A glutamate on one strand of Archease, from an Elusimicrobiota bacterium, meets both chains of the starting antibody Fv: VH bonds to its side chain and VL to its backbone. The structures and changes in binding described here all come from computation, not measurement.

Target sequence: MKRFEVVEHTADVGILVYGKNLPELFENAPFGMFSILVEDLLEKVKPLEKIEIQVDGVDFESLLVNFLNELVFLFSARKMLFVDFKVLSLEKYFVKAEVFGEKIDPTRHKLNFEIKSATYHNLKIEKVDDTWRCQIIFDV

Starting Fv: VH: QVQLVESGGGLIQPGGSLRLSCAASGFKVSKLGMSWVRQAPGKGLEWVSVITILSTIHYADSVKGRFTISRDNSKNTLYLQMNSLRAEDTAVYYCARGKFGQSGLAYWGQGTLVTVSS VL: QSALTQPPSASGSPGQSVTISCTGTSSNIGNYDYVSWYQQHPGKAPKLMIYEVSNRPSGVPDRFSGSKSGNTASLTVSGLQAEDEADYYCSSEIGNVGAYVFGGGTKLTVL

The predicted pose of the binder on its target:
Amino acid sequence: MKRFEVVEHTADVGILVYGKNLPELFENAPFGMFSILVEDLLEKVKPLEKIEIQVDGVDFESLLVNFLNELVFLFSARKMLFVDFKVLSLEKYFVKAEVFGEKIDPTRHKLNFEIKSATYHNLKIEKVDDTWRCQIIFDV
Amino acid sequence: QVQLVESGGGLIQPGGSLRLSCAASGFKVSKLGMSWVRQAPGKGLEWVSVITILSTIHYADSVKGRFTISRDNSKNTLYLQMNSLRAEDTAVYYCARGKFGQSGLAYWGQGTLVTVSS
Amino acid sequence: QSALTQPPSASGSPGQSVTISCTGTSSNIGNYDYVSWYQQHPGKAPKLMIYEVSNRPSGVPDRFSGSKSGNTASLTVSGLQAEDEADYYCSSEIGNVGAYVFGGGTKLTVL
Repeated sequence: MKRFEVVEHTADVGILVYGKNLPELFENAPFGMFSILVEDLLEKVKPLEKIEIQVDGVDFESLLVNFLNELVFLFSARKMLFVDFKVLSLEKYFVKAEVFGEKIDPTRHKLNFEIKSATYHNLKIEKVDDTWRCQIIFDV
Repeated sequence: QVQLVESGGGLIQPGGSLRLSCAASGFKVSKLGMSWVRQAPGKGLEWVSVITILSTIHYADSVKGRFTISRDNSKNTLYLQMNSLRAEDTAVYYCARGKFGQSGLAYWGQGTLVTVSS
Repeated sequence: QSALTQPPSASGSPGQSVTISCTGTSSNIGNYDYVSWYQQHPGKAPKLMIYEVSNRPSGVPDRFSGSKSGNTASLTVSGLQAEDEADYYCSSEIGNVGAYVFGGGTKLTVL
């Protein structure tokens, strides 16, 4: 099963994320986000450092947005890229995850754009034919 | 604020070539997907091509292999190179873009006329 | 042949409502919510009236409304006014790839 697809509109870029369950959806969402941010993510970004993430929300949609935007903060403020994502627990409405990556190295990492935030635009987490999915549009 | 100005239209013989330009202001062409849409005289709108934020390119079947969309980020300009022109390519050509958070083409230029005739 | 089918004309009297249909497939209308509607007066560039099936950009009167059922989208213009006389086009993005398709257009006449 595909982890995500790229979604492109005239003024927007985003991802359509898939998972067989909600924890997998929460792992695949940041994978998709960094995959469009960095060329050749799996080849160029090494899982050298581990960071633990804990966030909450008021529903699963806000939880996902908060989780992604914590990673956007680490990218923008701490200059980190991430390539591997492990959800340790996911509850209503709390996530604990480990994320793995490294500091941006301009000699190896080529960025397509800067992400300002993950947004709520048309965001709905839904189950279709035993597969969880959601679309996430980024502010770039 | 946002402004799109097309140029480069004119009269050309069948088989000829033209390059259309769309000068942009109020935004950077590298930060958004950009489209060309055409309208033959007295006819409807026909989407021609898009270049996305990720520089993915799509063409309408009617122009594949003959037209090339590109952009020059240093000049903030979108181009449409039109080769092997045919009479049915006669149209007003618009450049257009969307607005963040909206599907659809929120901003349009005033168009430039291309006439392909012997 | 347009990938989206619209009636070639529609008409109504001032104050009445008119609905214009736009029929496509699951790949351009049914499975996605990327339908837009454009108004075009003679000699002018198109103006976006409805995006994402039913949303109005700022400055578009609320008498313009959009909806969709299955593979058919609809534009309803209520309280018709003389200035509503124009050509109307539907469009949709094809899947999630940024390509577009337009309907053939509908000439709306205000009687």

Numbering is sequential along each chain. Antibody residues carry VH or VL, and unprefixed residues belong to the target. The starting Fv is the initial running best.

## VH G101R

What happens when arginine replaces VH G101, a CDR-H3 glycine whose backbone hydrogen-bonds to D12 and H121? Predicted binding is about the same, and the running best stands. Arginine could in principle pair with D12, but this variant's placement is too uncertain to tell.

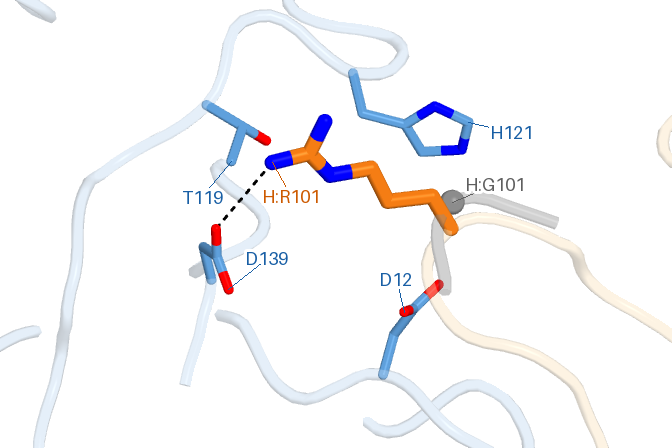
VH G101R near D12, H121 and D139, with the old side chain gray, the new one orange and target residues blue. Throughout, dashed lines are the polar contacts of just the one model drawn; some don't hold up in repeat predictions, and the text doesn't count them.

## VH T52N

VH T52 in CDR-H2 lies against E8 and hydrogen-bonds to it, so how does asparagine compare? The mutation is predicted to weaken binding and is dropped. No reliable pose emerges, but a longer, unbranched side chain may not reproduce threonine's fit against the glutamate.

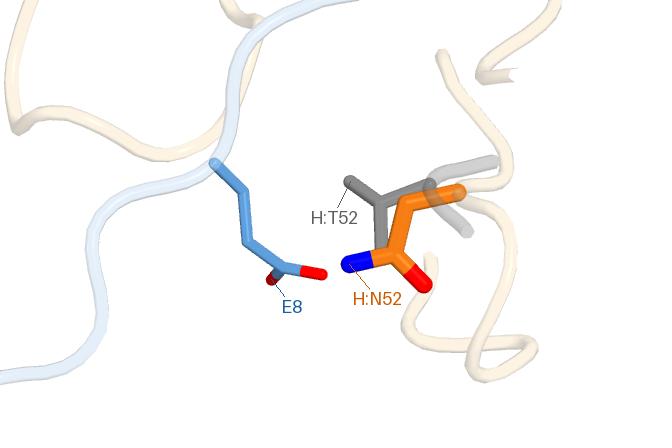
VH T52N beside E8, with the variant laid onto the earlier design's pose.

## VL N96G

In CDR-L3, VL N96 touches V7 and forms a backbone hydrogen bond with E8. What does glycine do here? It is expected to hurt, and asparagine stays. The model cannot place this variant with confidence. Glycine could still make the backbone bond, so lost V7 contact or a looser loop is a plausible cause.

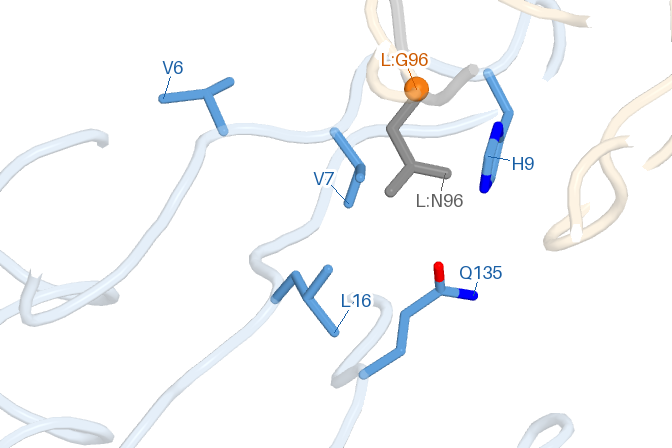
VL N96G with V7, H9 and neighboring target residues.

## VH L32W

What follows if VH L32, resting on A11 from CDR-H1, becomes tryptophan? The variant is expected to be a weaker binder and is set aside. Its contacts are unresolved, though a large ring may be hard to accommodate where leucine fits.

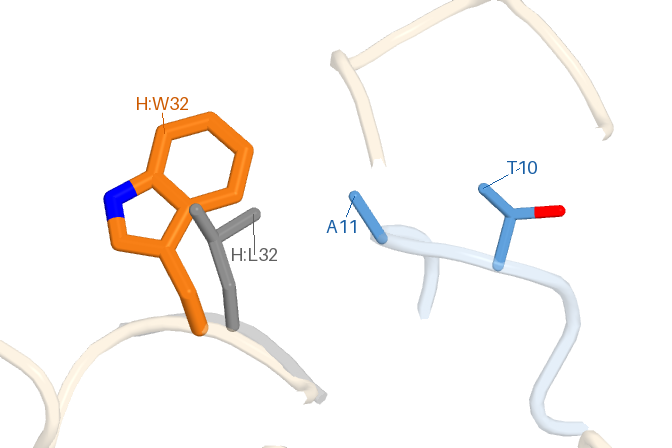
VH L32W near T10 and A11.

## VL Y34L

VL Y34 in CDR-L1 leans on H9 and hydrogen-bonds to Q135. How does leucine fare in its place? The change is predicted to destabilize the complex, so tyrosine remains. There is no dependable structure, but leucine lacks both the flat ring and the hydroxyl that presumably suit this pair.

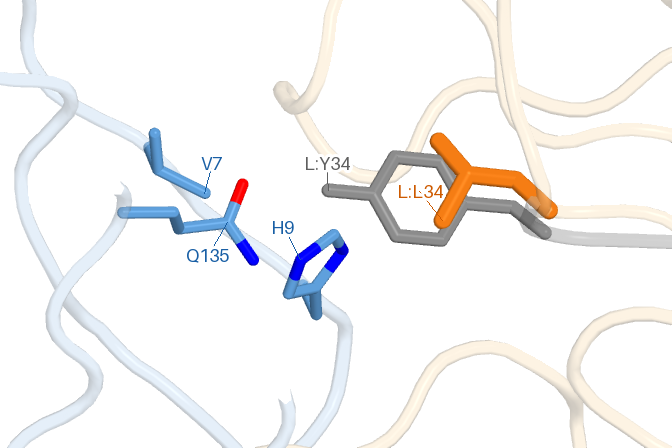
VL Y34L near H9 and Q135, with the variant laid onto the earlier design's pose.

## VH T56V, VH G101P and VL G98Y

What is the joint effect of VH T56V, VH G101P and VL G98Y? VH T56 hydrogen-bonds to E8, VH G101 to D12 and H121, and VL G98 pairs with the E8 backbone. Together the mutations are predicted to weaken binding, and none is kept. The pose is uncertain and no single cause can be assigned. Valine removes a hydroxyl, proline removes a backbone NH, and tyrosine adds considerable bulk.

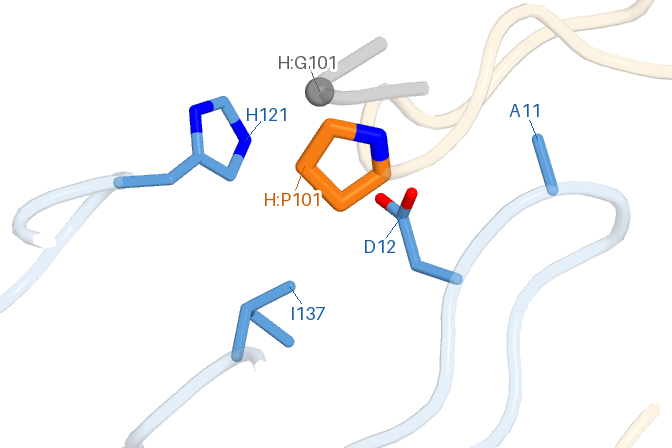
VH G101P near D12 and H121, with the variant laid onto the earlier design's pose.

## VH F100K

What does lysine do in place of VH F100, the CDR-H3 ring lying against D12, F138 and D139? It is predicted to strengthen binding, and the variant becomes the running best. Lysine forms a salt bridge with D139 and a hydrogen bond to the V140 backbone. This acidic patch apparently favors a positive charge over a ring, despite the like charge of K116 nearby.

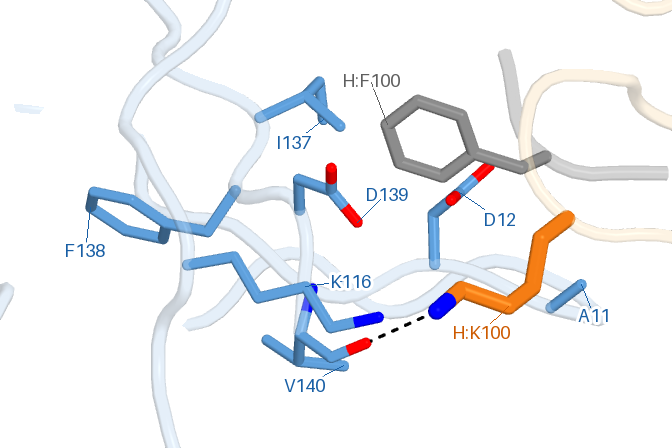
VH F100K with D12, K116, D139 and V140 among the surrounding residues.

## VH K100M

With VH K100 now bonded to D139 and V140, how does methionine compare? It is expected to be a much weaker binder, so lysine stays. No trustworthy pose is found. Methionine is similarly long and flexible but uncharged, which suggests that lysine's amino group matters more than its shape.

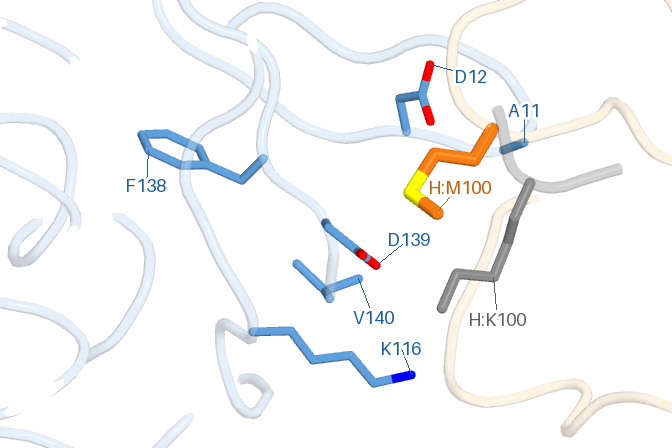
VH K100M near K116, D139 and V140.

## VH G101R beside VH K100

In the running best, the backbone of VH G101 bonds to D12. What does arginine do in this setting? It is predicted to stabilize the complex and is carried forward. It retains the backbone bond, forms salt bridges with D12 and D139, and lies against H121, while VL V97 gains a backbone bond with E8. The same mutation made little difference earlier, so the neighboring lysine may help set the loop where arginine can reach the aspartates.

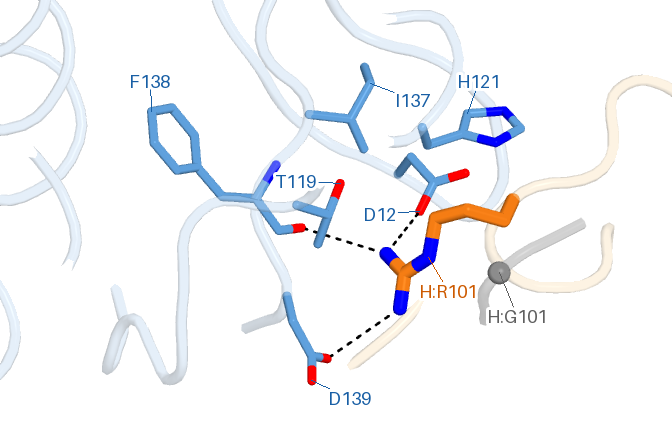
VH G101R among D12, H121, I137 and D139.

## VH L54Q

VH L54 in CDR-H2 nestles among E8, V13, N112 and F113. What if it becomes glutamine? A large loss of binding is predicted, and leucine is retained. The variant cannot be placed reliably, but a polar amide is probably a poor partner for the nonpolar V13 and F113.

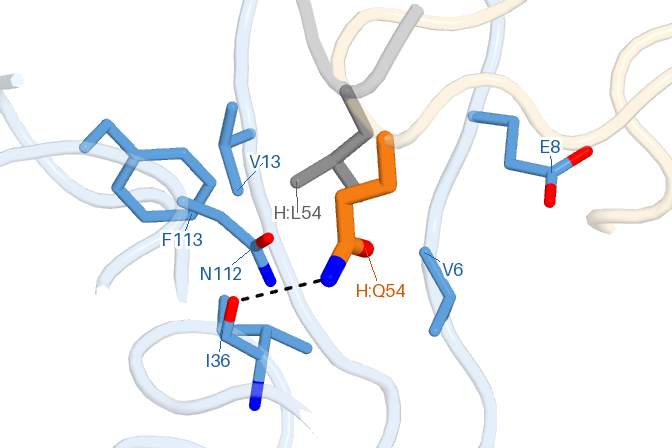
VH L54Q near E8, V13, N112 and F113.

## VH L32Y, VH I53L and VL G98T

How do VH L32Y, VH I53L and VL G98T fare together? VH L32 touches A11, VH I53 touches D12, V13, F113 and V140, and VL G98 bonds to the E8 backbone. The set is expected to hurt and is discarded.

The tyrosine still meets A11, and the threonine keeps the backbone bond while adding contact with E8, H9 and T10. However, the new leucine loses D12 and V13, VH T56 releases E8, and VH K100 trades D139 and V140 for the A11 backbone. Those losses may outweigh the gains, though no mutation can be singled out.

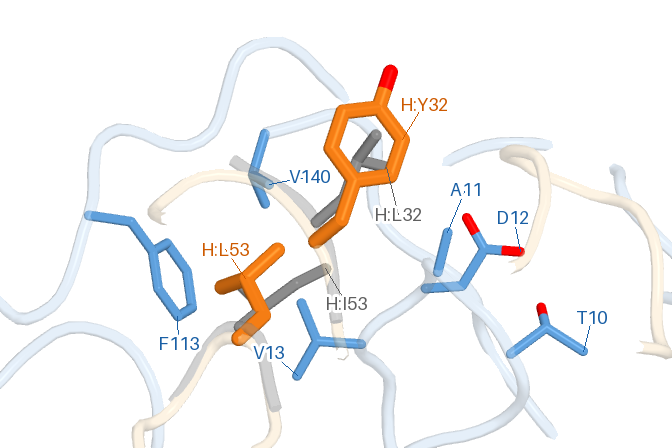
VH I53L and VH L32Y near A11, D12, V13, F113 and V140.

## VL E93Y

VL E93 in CDR-L3 touches and hydrogen-bonds to H9. What comes of making it tyrosine? The variant is predicted to weaken binding and is not adopted. The ring lies against E8 and H9, and its hydrogen bond goes to the E8 backbone instead. Elsewhere, contacts appear with H9, R133 and Q135, while others with V7, N112 and V140 vanish. This mixed exchange does not clearly explain the result.

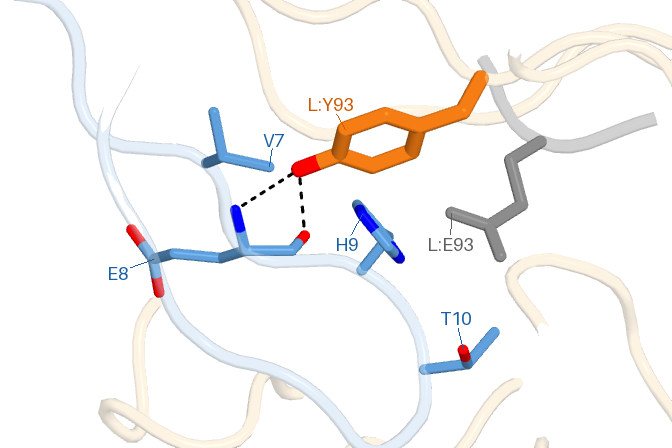
VL E93Y beside V7, E8, H9 and T10.

## VH L105W, VL E93Y and VL G95L

What happens when VL E93Y is joined by VH L105W and VL G95L? VL E93 bonds to H9, VH L105 rests on T10, and VL G95 has no lasting target contact. The combination is expected to be a stronger binder, and all three mutations enter the running best.

Tryptophan stays on T10, tyrosine sits as in the previous variant, and the new leucine covers E5, V7 and L16. VH R101 reaches I137, VH S103 meets H9 and VL N31 bonds to R133, although VH K100 loses its salt bridge to D139. Since the tyrosine alone was unfavorable, the gain probably depends on one or both of its companions, perhaps through burial of more nonpolar surface.

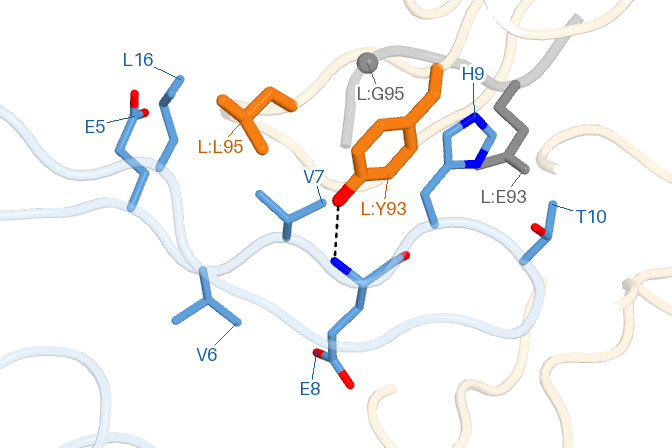
VL E93Y and VL G95L along E5, V7, E8, H9 and L16.

## VH S103P

VH S103 in CDR-H3 now touches H9, so what does proline do there? It is expected to help, and the running best takes it on. Proline keeps the H9 contact, and the backbone of VH G104 gains a hydrogen bond to T10. VL E52 settles against H121 while losing its bond to N122. The rigid ring may hold the loop in a shape that fits.

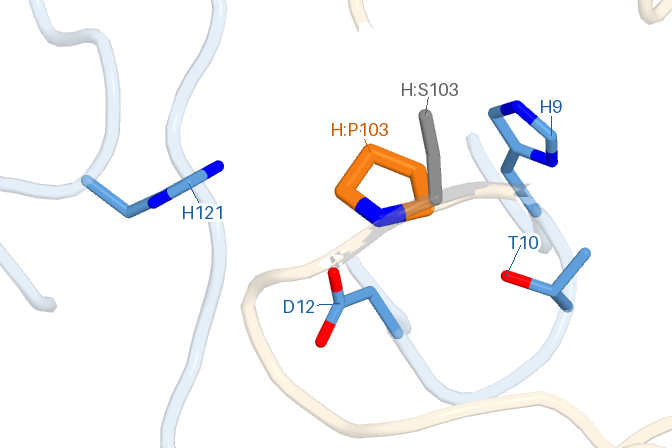
VH S103P near H9, T10, D12 and H121.

## VL Y32N

What is the effect of asparagine in place of VL Y32, which lies on L16 from CDR-L1? It is predicted to destabilize the complex greatly, so tyrosine is kept. Asparagine makes no persistent target contact, VL N31 loses its bond to R133, and VL E52 no longer presses on H121. The ring likely both covers L16 and steadies its own loop.

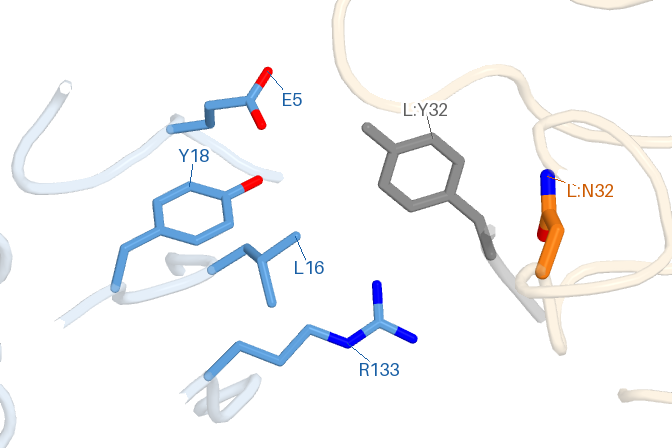
VL Y32N near E5, L16, Y18 and R133.

## VL N96G beside VL L95

VL N96 now only grazes E5. How does glycine fare in this version of the loop? Predicted binding is essentially unchanged, and the running best stands. Glycine also just brushes E5, and VH R101 regains a salt bridge to D139. Unlike in the starting Fv, asparagine has little contact to lose, perhaps because VL L95 now covers V7.

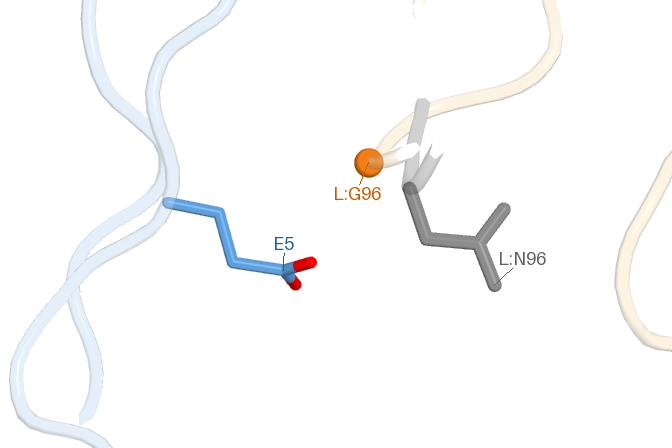
VL N96G near E5.

## VH S30N

VH S30 in CDR-H1 makes no regular contact with the target, so what does asparagine change? The mutation is expected neither to help nor to hurt, and it is not kept. Asparagine also stays clear of the target. The salt bridge between VH R101 and D139 reappears, again with no evident benefit.

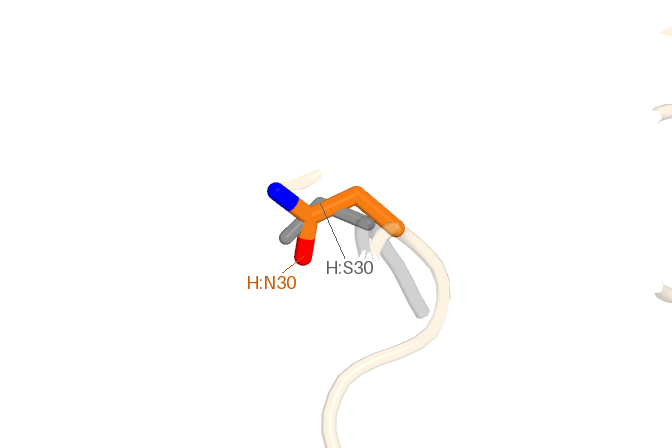
VH S30N, with no target residue close enough to be drawn.

## What the target wants

The overall best design carries VH F100K, VH G101R, VH S103P, VH L105W, VL E93Y and VL G95L. It is predicted to bind far more strongly than the starting Fv, and its interface is modelled with confidence.

Final Fv: VH: QVQLVESGGGLIQPGGSLRLSCAASGFKVSKLGMSWVRQAPGKGLEWVSVITILSTIHYADSVKGRFTISRDNSKNTLYLQMNSLRAEDTAVYYCARGKKRQPGWAYWGQGTLVTVSS VL: QSALTQPPSASGSPGQSVTISCTGTSSNIGNYDYVSWYQQHPGKAPKLMIYEVSNRPSGVPDRFSGSKSGNTASLTVSGLQAEDEADYYCSSYILNVGAYVFGGGTKLTVL

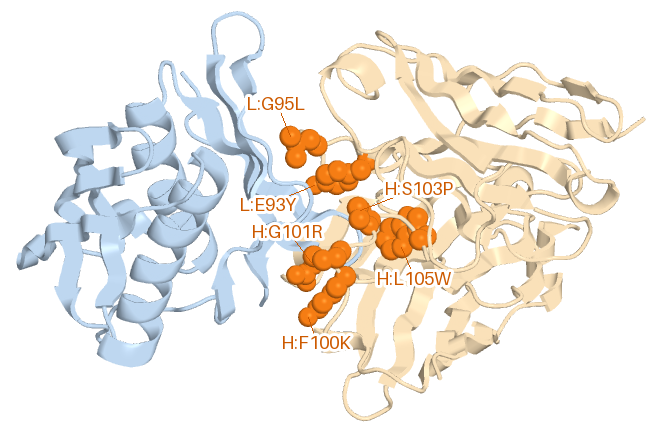
The whole final complex, with the target pale blue, the binder pale orange and side chains that differ from the start as orange spheres.

The predictions favor a binder that follows the target from E5 to V13. E8 takes hydrogen bonds from the small hydroxyl side chains of VH T52 and VH T56. H9 is surrounded by the rings of VL Y34, VL Y93, VL Y100 and VH P103, while T10 takes backbone bonds from VH G33 and VH G104 and lies against VH W105.

Near D12 and D139, positive charge is favored. VH R101 pairs with D12 in the final model, whereas VH K100 no longer holds a steady contact, so its benefit was seen only in an earlier setting. Nonpolar patches call for leucine or an aromatic ring: VH L54 on V13 and F113, VL Y32 on L16 and, though never tested alone, VL L95 on V7.

The predictions argue most strongly against polar amides at VH 54 and VL 32, and against exchanging the lysine at VH 100 for methionine. They also disfavor tryptophan at VH 32, asparagine at VH 52 and leucine at VL 34. At VH 101, VL 93 and VL 96, the predicted effect depends on what else has changed, so these positions are best judged together with their neighbors.